User: The target is a SnoaL-like polyketide cyclase from Pseudonocardiaceae.

Target sequence: MLDAEQVAQAYAGWIAHGRREFQAMMRPDLHDHVSERRGPETWDMVWGWIESSFAERRAELHGWGTLDDGRITVWVTLHGRHVGCGIPWLGDRPPSGAQIAWQQLHVFAADGEHLTDHWAVRDDLRVIEAVDAANG

Starting nanobody, numbered sequentially along the chain: EVQLVESGGGVVQPGGSLRLSCAASGFLIVLNNMYWYRQAAGIERELIASILYPGFIDYVDSVKGRFTISRDNSENTMYLQMNSLRAEDTGLYYCAAKLQLGLFDNRKYWGQGTLVTVSS

Computed backbone of the complex, before any changes:
Amino acid sequence: MLDAEQVAQAYAGWIAHGRREFQAMMRPDLHDHVSERRGPETWDMVWGWIESSFAERRAELHGWGTLDDGRITVWVTLHGRHVGCGIPWLGDRPPSGAQIAWQQLHVFAADGEHLTDHWAVRDDLRVIEAVDAANG
Amino acid sequence: EVQLVESGGGVVQPGGSLRLSCAASGFLIVLNNMYWYRQAAGIERELIASILYPGFIDYVDSVKGRFTISRDNSENTMYLQMNSLRAEDTGLYYCAAKLQLGLFDNRKYWGQGTLVTVSS
């Protein structure tokens, strides 16, 4: 039975360091409601973009919990330094050296042993602002 | 207010090219899920290309290698470059968007469509 702390720790390890414990918790057909994709290769591609774009990565867990319907929540910030052009929504912005703080709130559903669904809100605009300020 | 406005449709000979544009207002294209659909006479709208957050691009088989979806952050505009056009590409082309990345709102927003006619 997955619990919220296990999921939070696994996500933090994945987003900062590419650790595979988080992906091992997923059903192979996990539905990502953010990107409308299923399956594990989506997460490998996202990790590749993060790894190529941000150095000195560190995840700061702010909290985790279980909603009244059993879904798991994770509140986290990815810290890092913007050094590459891998993030698609940063577009053609050159490496800026900016210190970024990418705050994220995640919701997961599970079938007891594996994660089945993912939703999220992320503060992408704060990252864009930091990069633009450093380049401007 | 969310709006999507397509442009760039027209009449072209087989083998020709067109570039469609979808100008968005009320949200940022690069942070949301964006789609191109087309509708031929007597057929339901068909998804043909998408660019999904944070940057996944997908095409249906019938357009792979001929069509290219892209977006321009500075103009908040999505494009569909259509090359090697065929008669069966004739139809109304719509852009669509899902906002909030599907958290609790599955509503798609649609443009009005732009007509593409491929004929000799």

The structures and binding outcomes are all predictions, with no experiments behind them.

Is F56H in the nanobody a favourable swap for binding?

Advisor: No, it is predicted to be unfavourable. The binder's F56, in CDR2, lies against target S35, R37, T42, M45, V46 and W49, and with histidine there the complex cannot be modelled reliably. Much of that patch is nonpolar, so a smaller, more polar ring probably covers it less well.

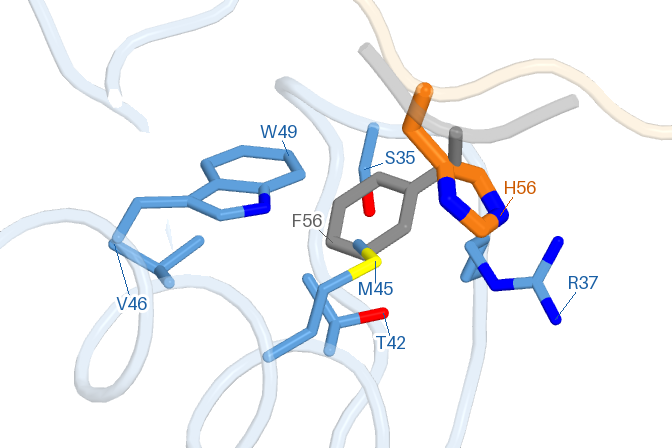
F56H, with the old side chain in gray, the new one in orange, and target S35, R37, T42, M45, V46 and W49 in blue. These views use one predicted model apiece and draw its polar contacts as dashes; some don't hold up in repeat predictions, and the text doesn't count them.

User: Would L31G give me a better binder than I have now?

Advisor: No, the prediction is a worse binder. In the parent, L31 of CDR1 rests against target W89, D124 and L125, while the mutant has no dependable pose. Glycine removes the side chain and frees the backbone, and either could cost the loop its fit.

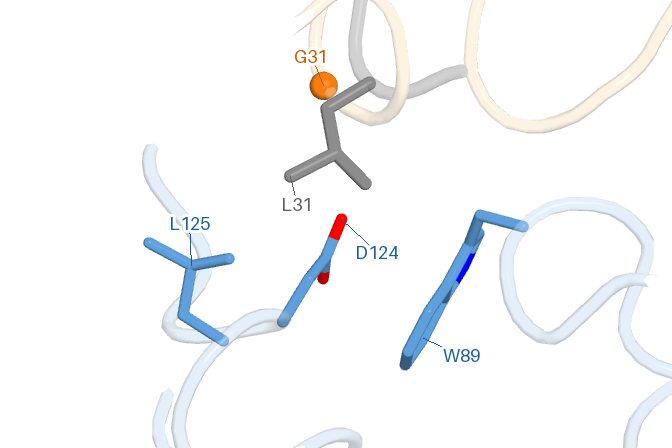
L31G beside target W89, D124 and L125.

User: Would the Y35F mutant lose grip on the target?

Advisor: Yes, its grip is expected to loosen. The binder's Y35 touches target E36 and hydrogen-bonds to it. Phenylalanine keeps the ring but lacks the hydroxyl. The mutant's placement is uncertain, but a likely cost is leaving that carboxylate without a polar partner at this position.

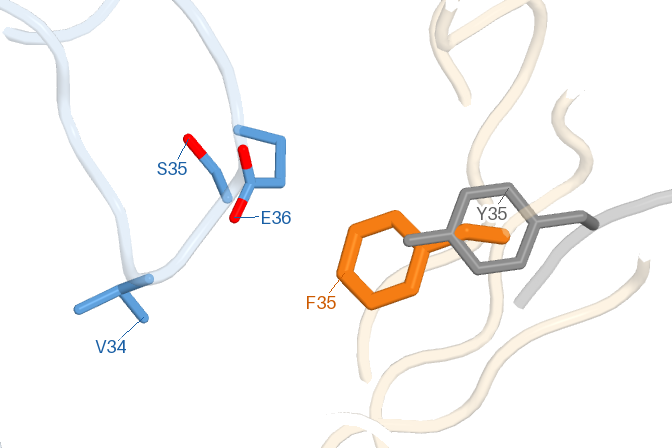
Y35F with target V34, S35 and E36.

User: Does Y53T favour binding?

Advisor: No, it comes out unfavourable in the predictions. Y53 in CDR2 sits against target V34, W89, R122 and D124, with hydrogen bonds to W89, R122 and D124. No trustworthy complex emerges with threonine. It also has a hydroxyl, but is presumably too short to put it in the same place or fill the ring's space.

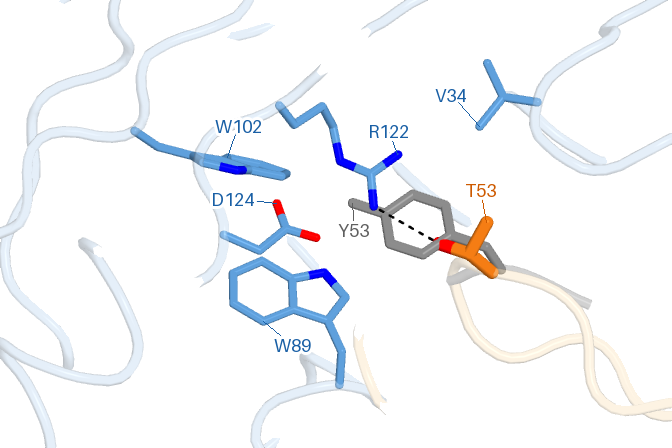
Y53T among target V34, W89, W102, R122 and D124.

User: Would ordering L31F get me a better binder?

Advisor: No, a worse one is predicted. Leucine's contacts with target W89, D124 and L125 give way to an uncertain pose. Since both glycine and phenylalanine fall behind, the site seems to need a particular size and shape as well as hydrophobicity.

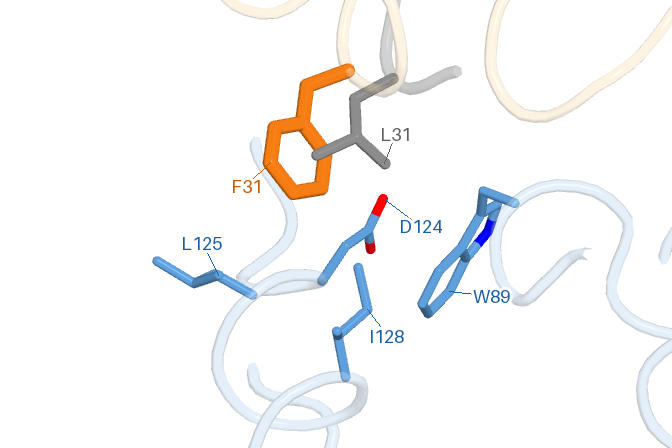
L31F near target W89, D124, L125 and I128.

User: If F56E were made, would its hold weaken?

Advisor: Yes, the modelled hold is weaker, and the binder no longer settles into a clear position. Glutamate might in principle pair with target R37, but it also brings a charge to where the ring covers target M45, V46 and W49. As with histidine, lost nonpolar packing is a plausible cause.

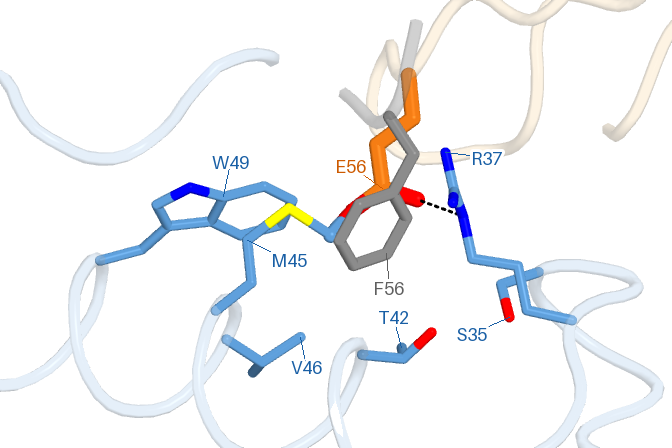
F56E with target S35, R37, T42, M45, V46 and W49.

User: Is Y35K a favourable change?

Advisor: Yes, it is predicted to be strongly favourable, and this mutant becomes the parent. The tyrosine's hydrogen bond to target E36 is replaced by a salt bridge from K35. The binder's N33 also gains a hydrogen bond to E36, and its L103 now reaches target V107. Together with Y35F, this suggests that the carboxylate prefers a positive charge to a neutral donor, and a neutral donor to a bare ring.

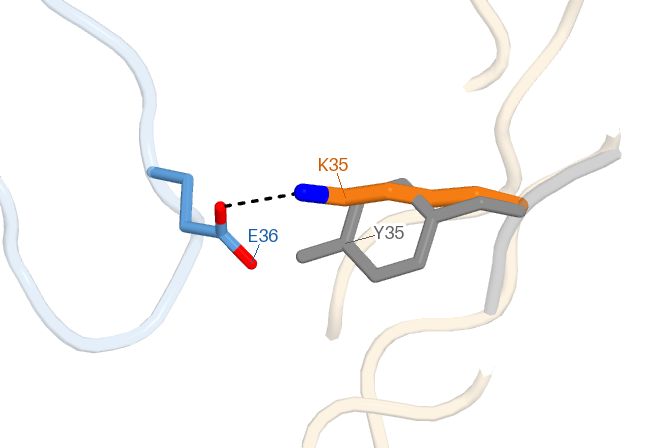
Y35K beside target E36.

User: Would adding F56L to that parent make a better binder?

Advisor: No, a far worse one, by prediction. The parent's F56 still spans the target patch that includes M45, V46 and W49, whereas the leucine mutant cannot be placed with confidence. Leucine is nonpolar, so greasiness alone appears insufficient. A broad, flat, nonpolar ring is what histidine, glutamate and leucine each fail to supply.

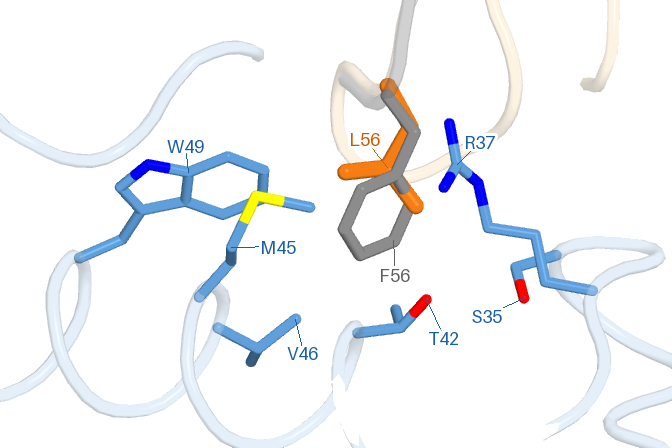
F56L against target S35, R37, T42, M45, V46 and W49.

User: Would F104P loosen the grip?

Advisor: Yes, the computed grip loosens. F104 in CDR3 lies against target R71, V107 and W119, and proline makes no lasting contact there. The neighbouring binder residue L103 also comes away from target V107, W119 and A120. Proline's constrained backbone may reshape the loop, spreading the damage beyond the missing ring.

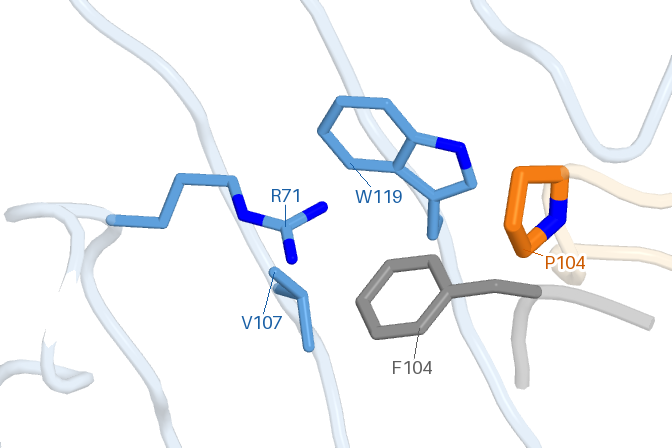
F104P with target R71, V107 and W119.

User: Could you say whether Y53W is favourable?

Advisor: It is unfavourable in the predictions. Tryptophan still touches target V34, W89 and R122, keeps the hydrogen bond to D124 and reaches W102, but loses tyrosine's hydrogen bonds to W89 and R122. New contacts from binder L31 to target I128 and binder L52 to target E36 do not compensate. With threonine also worse, tyrosine's size and hydroxyl placement seem to suit this site.

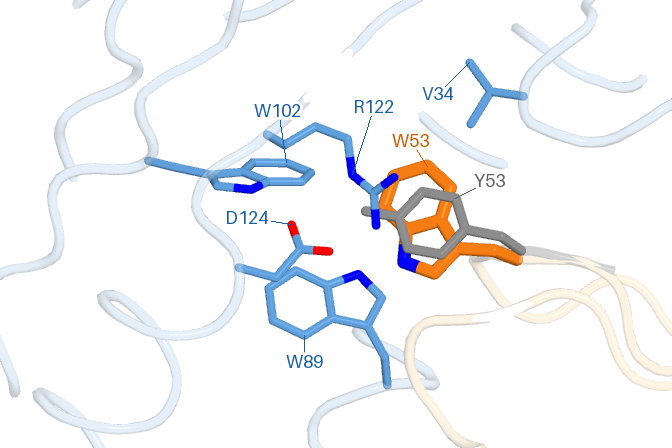
Y53W among target V34, W89, W102, R122 and D124.

User: Would I get a better binder from P54F?

Advisor: No, it is expected to bind far worse. P54 in CDR2 nestles against target V46 and W49, and the mutant yields no reliable arrangement. Phenylalanine may be too bulky, and losing proline may also relax the turn that presents the binder's Y53 and F56.

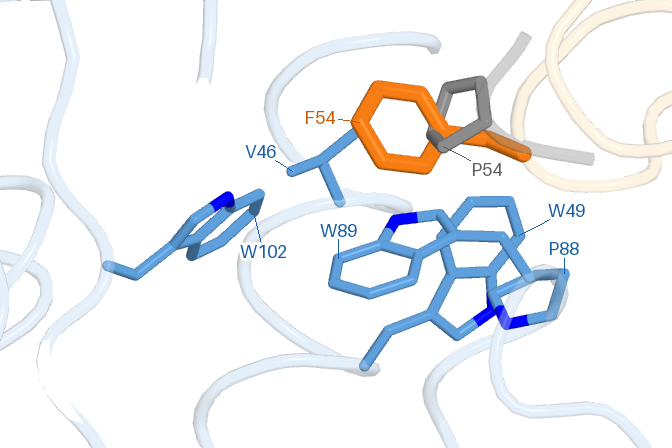
P54F near target V46, W49, P88, W89 and W102.

User: Does the L31I mutant lose grip?

Advisor: Yes, its predicted grip is looser. Isoleucine meets target W89, D124 and L125 just as leucine does, and adds a backbone hydrogen bond to target R122. The contacts do not explain the drop, though branching closer to the backbone might fit less comfortably.

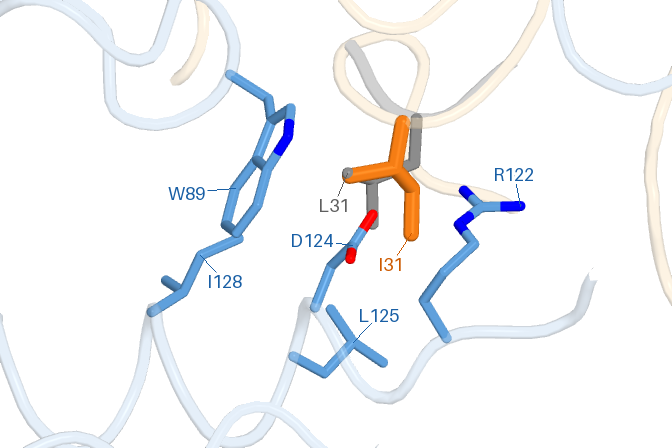
L31I with target W89, R122, D124, L125 and I128.

User: Is G55A good for binding?

Advisor: No, it is predicted to be very unfavourable. G55 in CDR2 only grazes target W49 and P88. Alanine makes firmer contact with P88, and binder L52 picks up target E36, but binder F56 loses target V46. The turn may need a backbone conformation that favours glycine, or the added methyl may nudge F56 out of place.

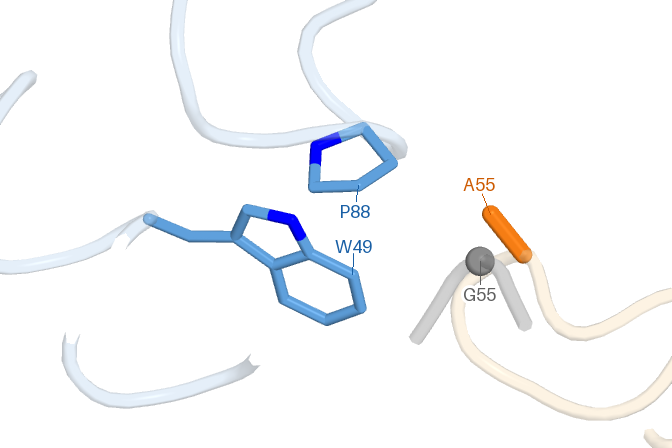
G55A beside target W49 and P88.

User: Would Q100S be a better binder to order?

Advisor: No, it is computed to be much worse. Q100 in CDR3 hydrogen-bonds to the backbone of target A120 and to target R122. With serine, the binding pose is unresolved. Serine is polar too, but probably cannot reach those partners.

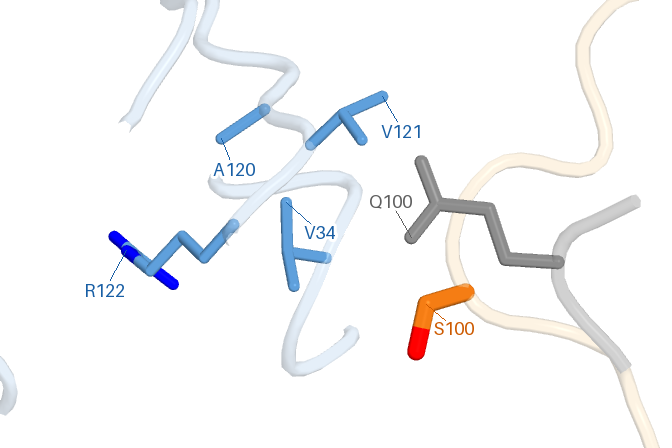
Q100S with target V34, A120, V121 and R122.

User: Would L103K weaken the hold on the target?

Advisor: Yes, the predicted hold weakens sharply. The binder's L103 sits among target V107, W119, A120 and V121, and no convincing pose is found for the mutant. Those residues are nonpolar, so lysine would likely have to shed water without a countercharge to repay the cost.

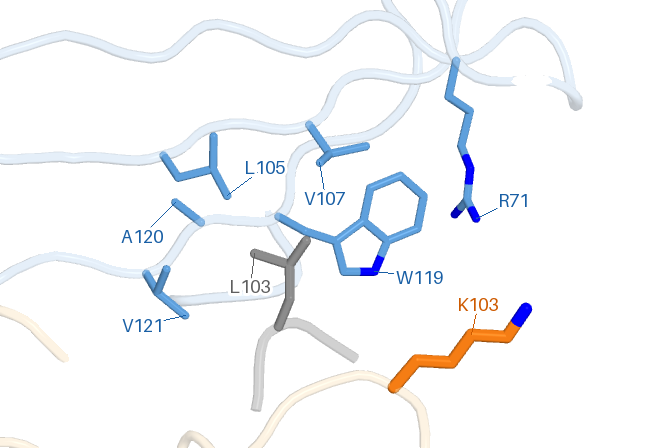
L103K laid onto the parent's pose, with target R71, L105, V107, W119, A120 and V121.

User: Is L31Y a favourable swap?

Advisor: No, the prediction is strongly unfavourable. Leucine fits against target W89, D124 and L125, while tyrosine leaves the complex poorly defined. This agrees with L31F in suggesting that an aromatic ring is a poor match for the space.

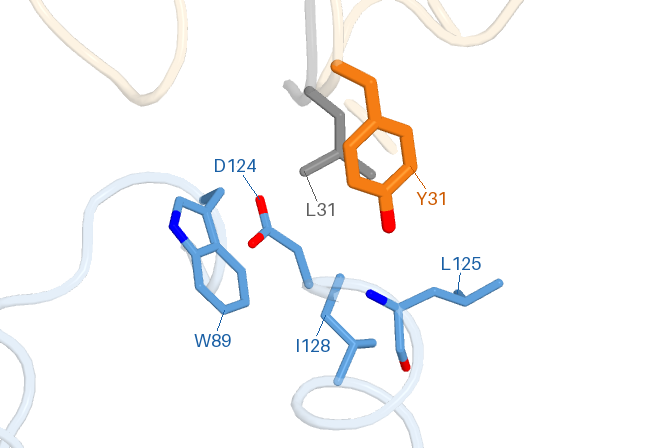
L31Y near target W89, D124, L125 and I128.

User: Would K98R give me a better binder than the parent?

Advisor: Yes, a better binder is predicted, and K98R joins Y35K in the parent. K98 in CDR3 already forms a salt bridge with target E36. Arginine keeps it, lies against E36 and adds a hydrogen bond to the backbone of target H33. Its broad guanidinium group can donate in several directions, which probably lets it serve both partners.

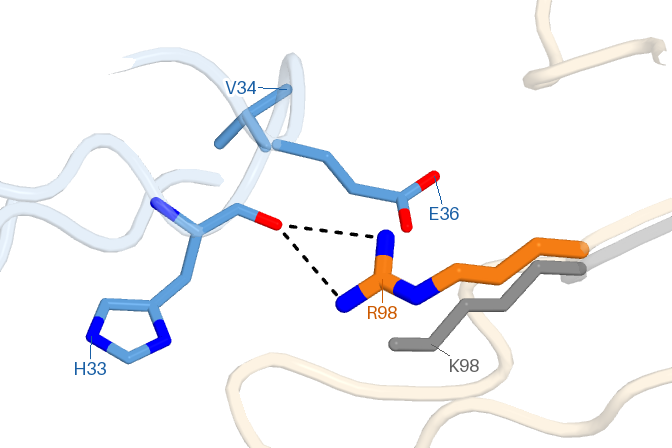
K98R with target H33, V34 and E36.

User: If N106F were made, would it lose grip?

Advisor: No, its grip is expected to tighten, so the swap is kept. N106 in CDR3 has no persistent contact with the target, whereas phenylalanine settles against target H33, V34 and W119. The binder's Y53 loses its hydrogen bonds to target W89 and R122, but the newly covered surface apparently outweighs that loss.

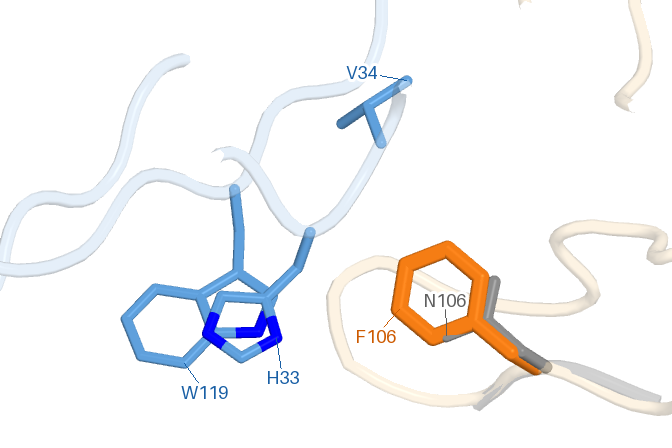
N106F beside target H33, V34 and W119.

User: Which design is best overall?

Advisor: Y35K/K98R/N106F, which is predicted to bind far better than the start and has a confidently modelled interface.

Its sequence is: EVQLVESGGGVVQPGGSLRLSCAASGFLIVLNNMKWYRQAAGIERELIASILYPGFIDYVDSVKGRFTISRDNSENTMYLQMNSLRAEDTGLYYCAARLQLGLFDFRKYWGQGTLVTVSS

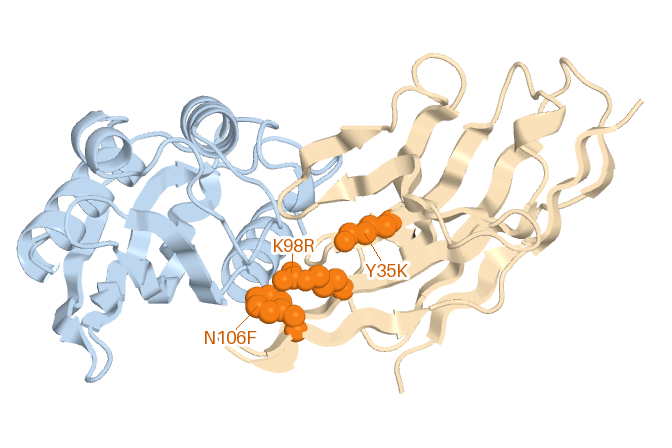
The whole final complex, with the target in pale blue, the binder in pale orange and the Y35K/K98R/N106F side chains as orange spheres.

User: What does this target want from a binder?

Advisor: The predictions favour positive charge around target E36, from lysine at binder position 35 and arginine at 98. They also favour a nonpolar CDR3 face around target W119, made of L103, F104 and F106, along with a glutamine at 100 long enough to reach the target's backbone.

Elsewhere on the binder, they favour closely matched shapes: leucine at 31 and tyrosine at 53 against target W89 and D124, then proline at 54 and glycine at 55, leading to phenylalanine at 56 over target M45, V46 and W49. Binder V30, N33, L52 and D58 also make contacts, including a salt bridge from D58 to target R37, but no mutant tests them.

The predictions argue against shrinking, enlarging or rebranching the binder's L31, resizing Y53, adding bulk at 54 or 55, and trading F56 for something polar or aliphatic. They also disfavour a bare ring at 35, a short side chain at 100, lysine at 103 and proline at 104. Extra contacts alone are a poor guide, since Y53W, L31I and G55A each add some and are still predicted to bind worse.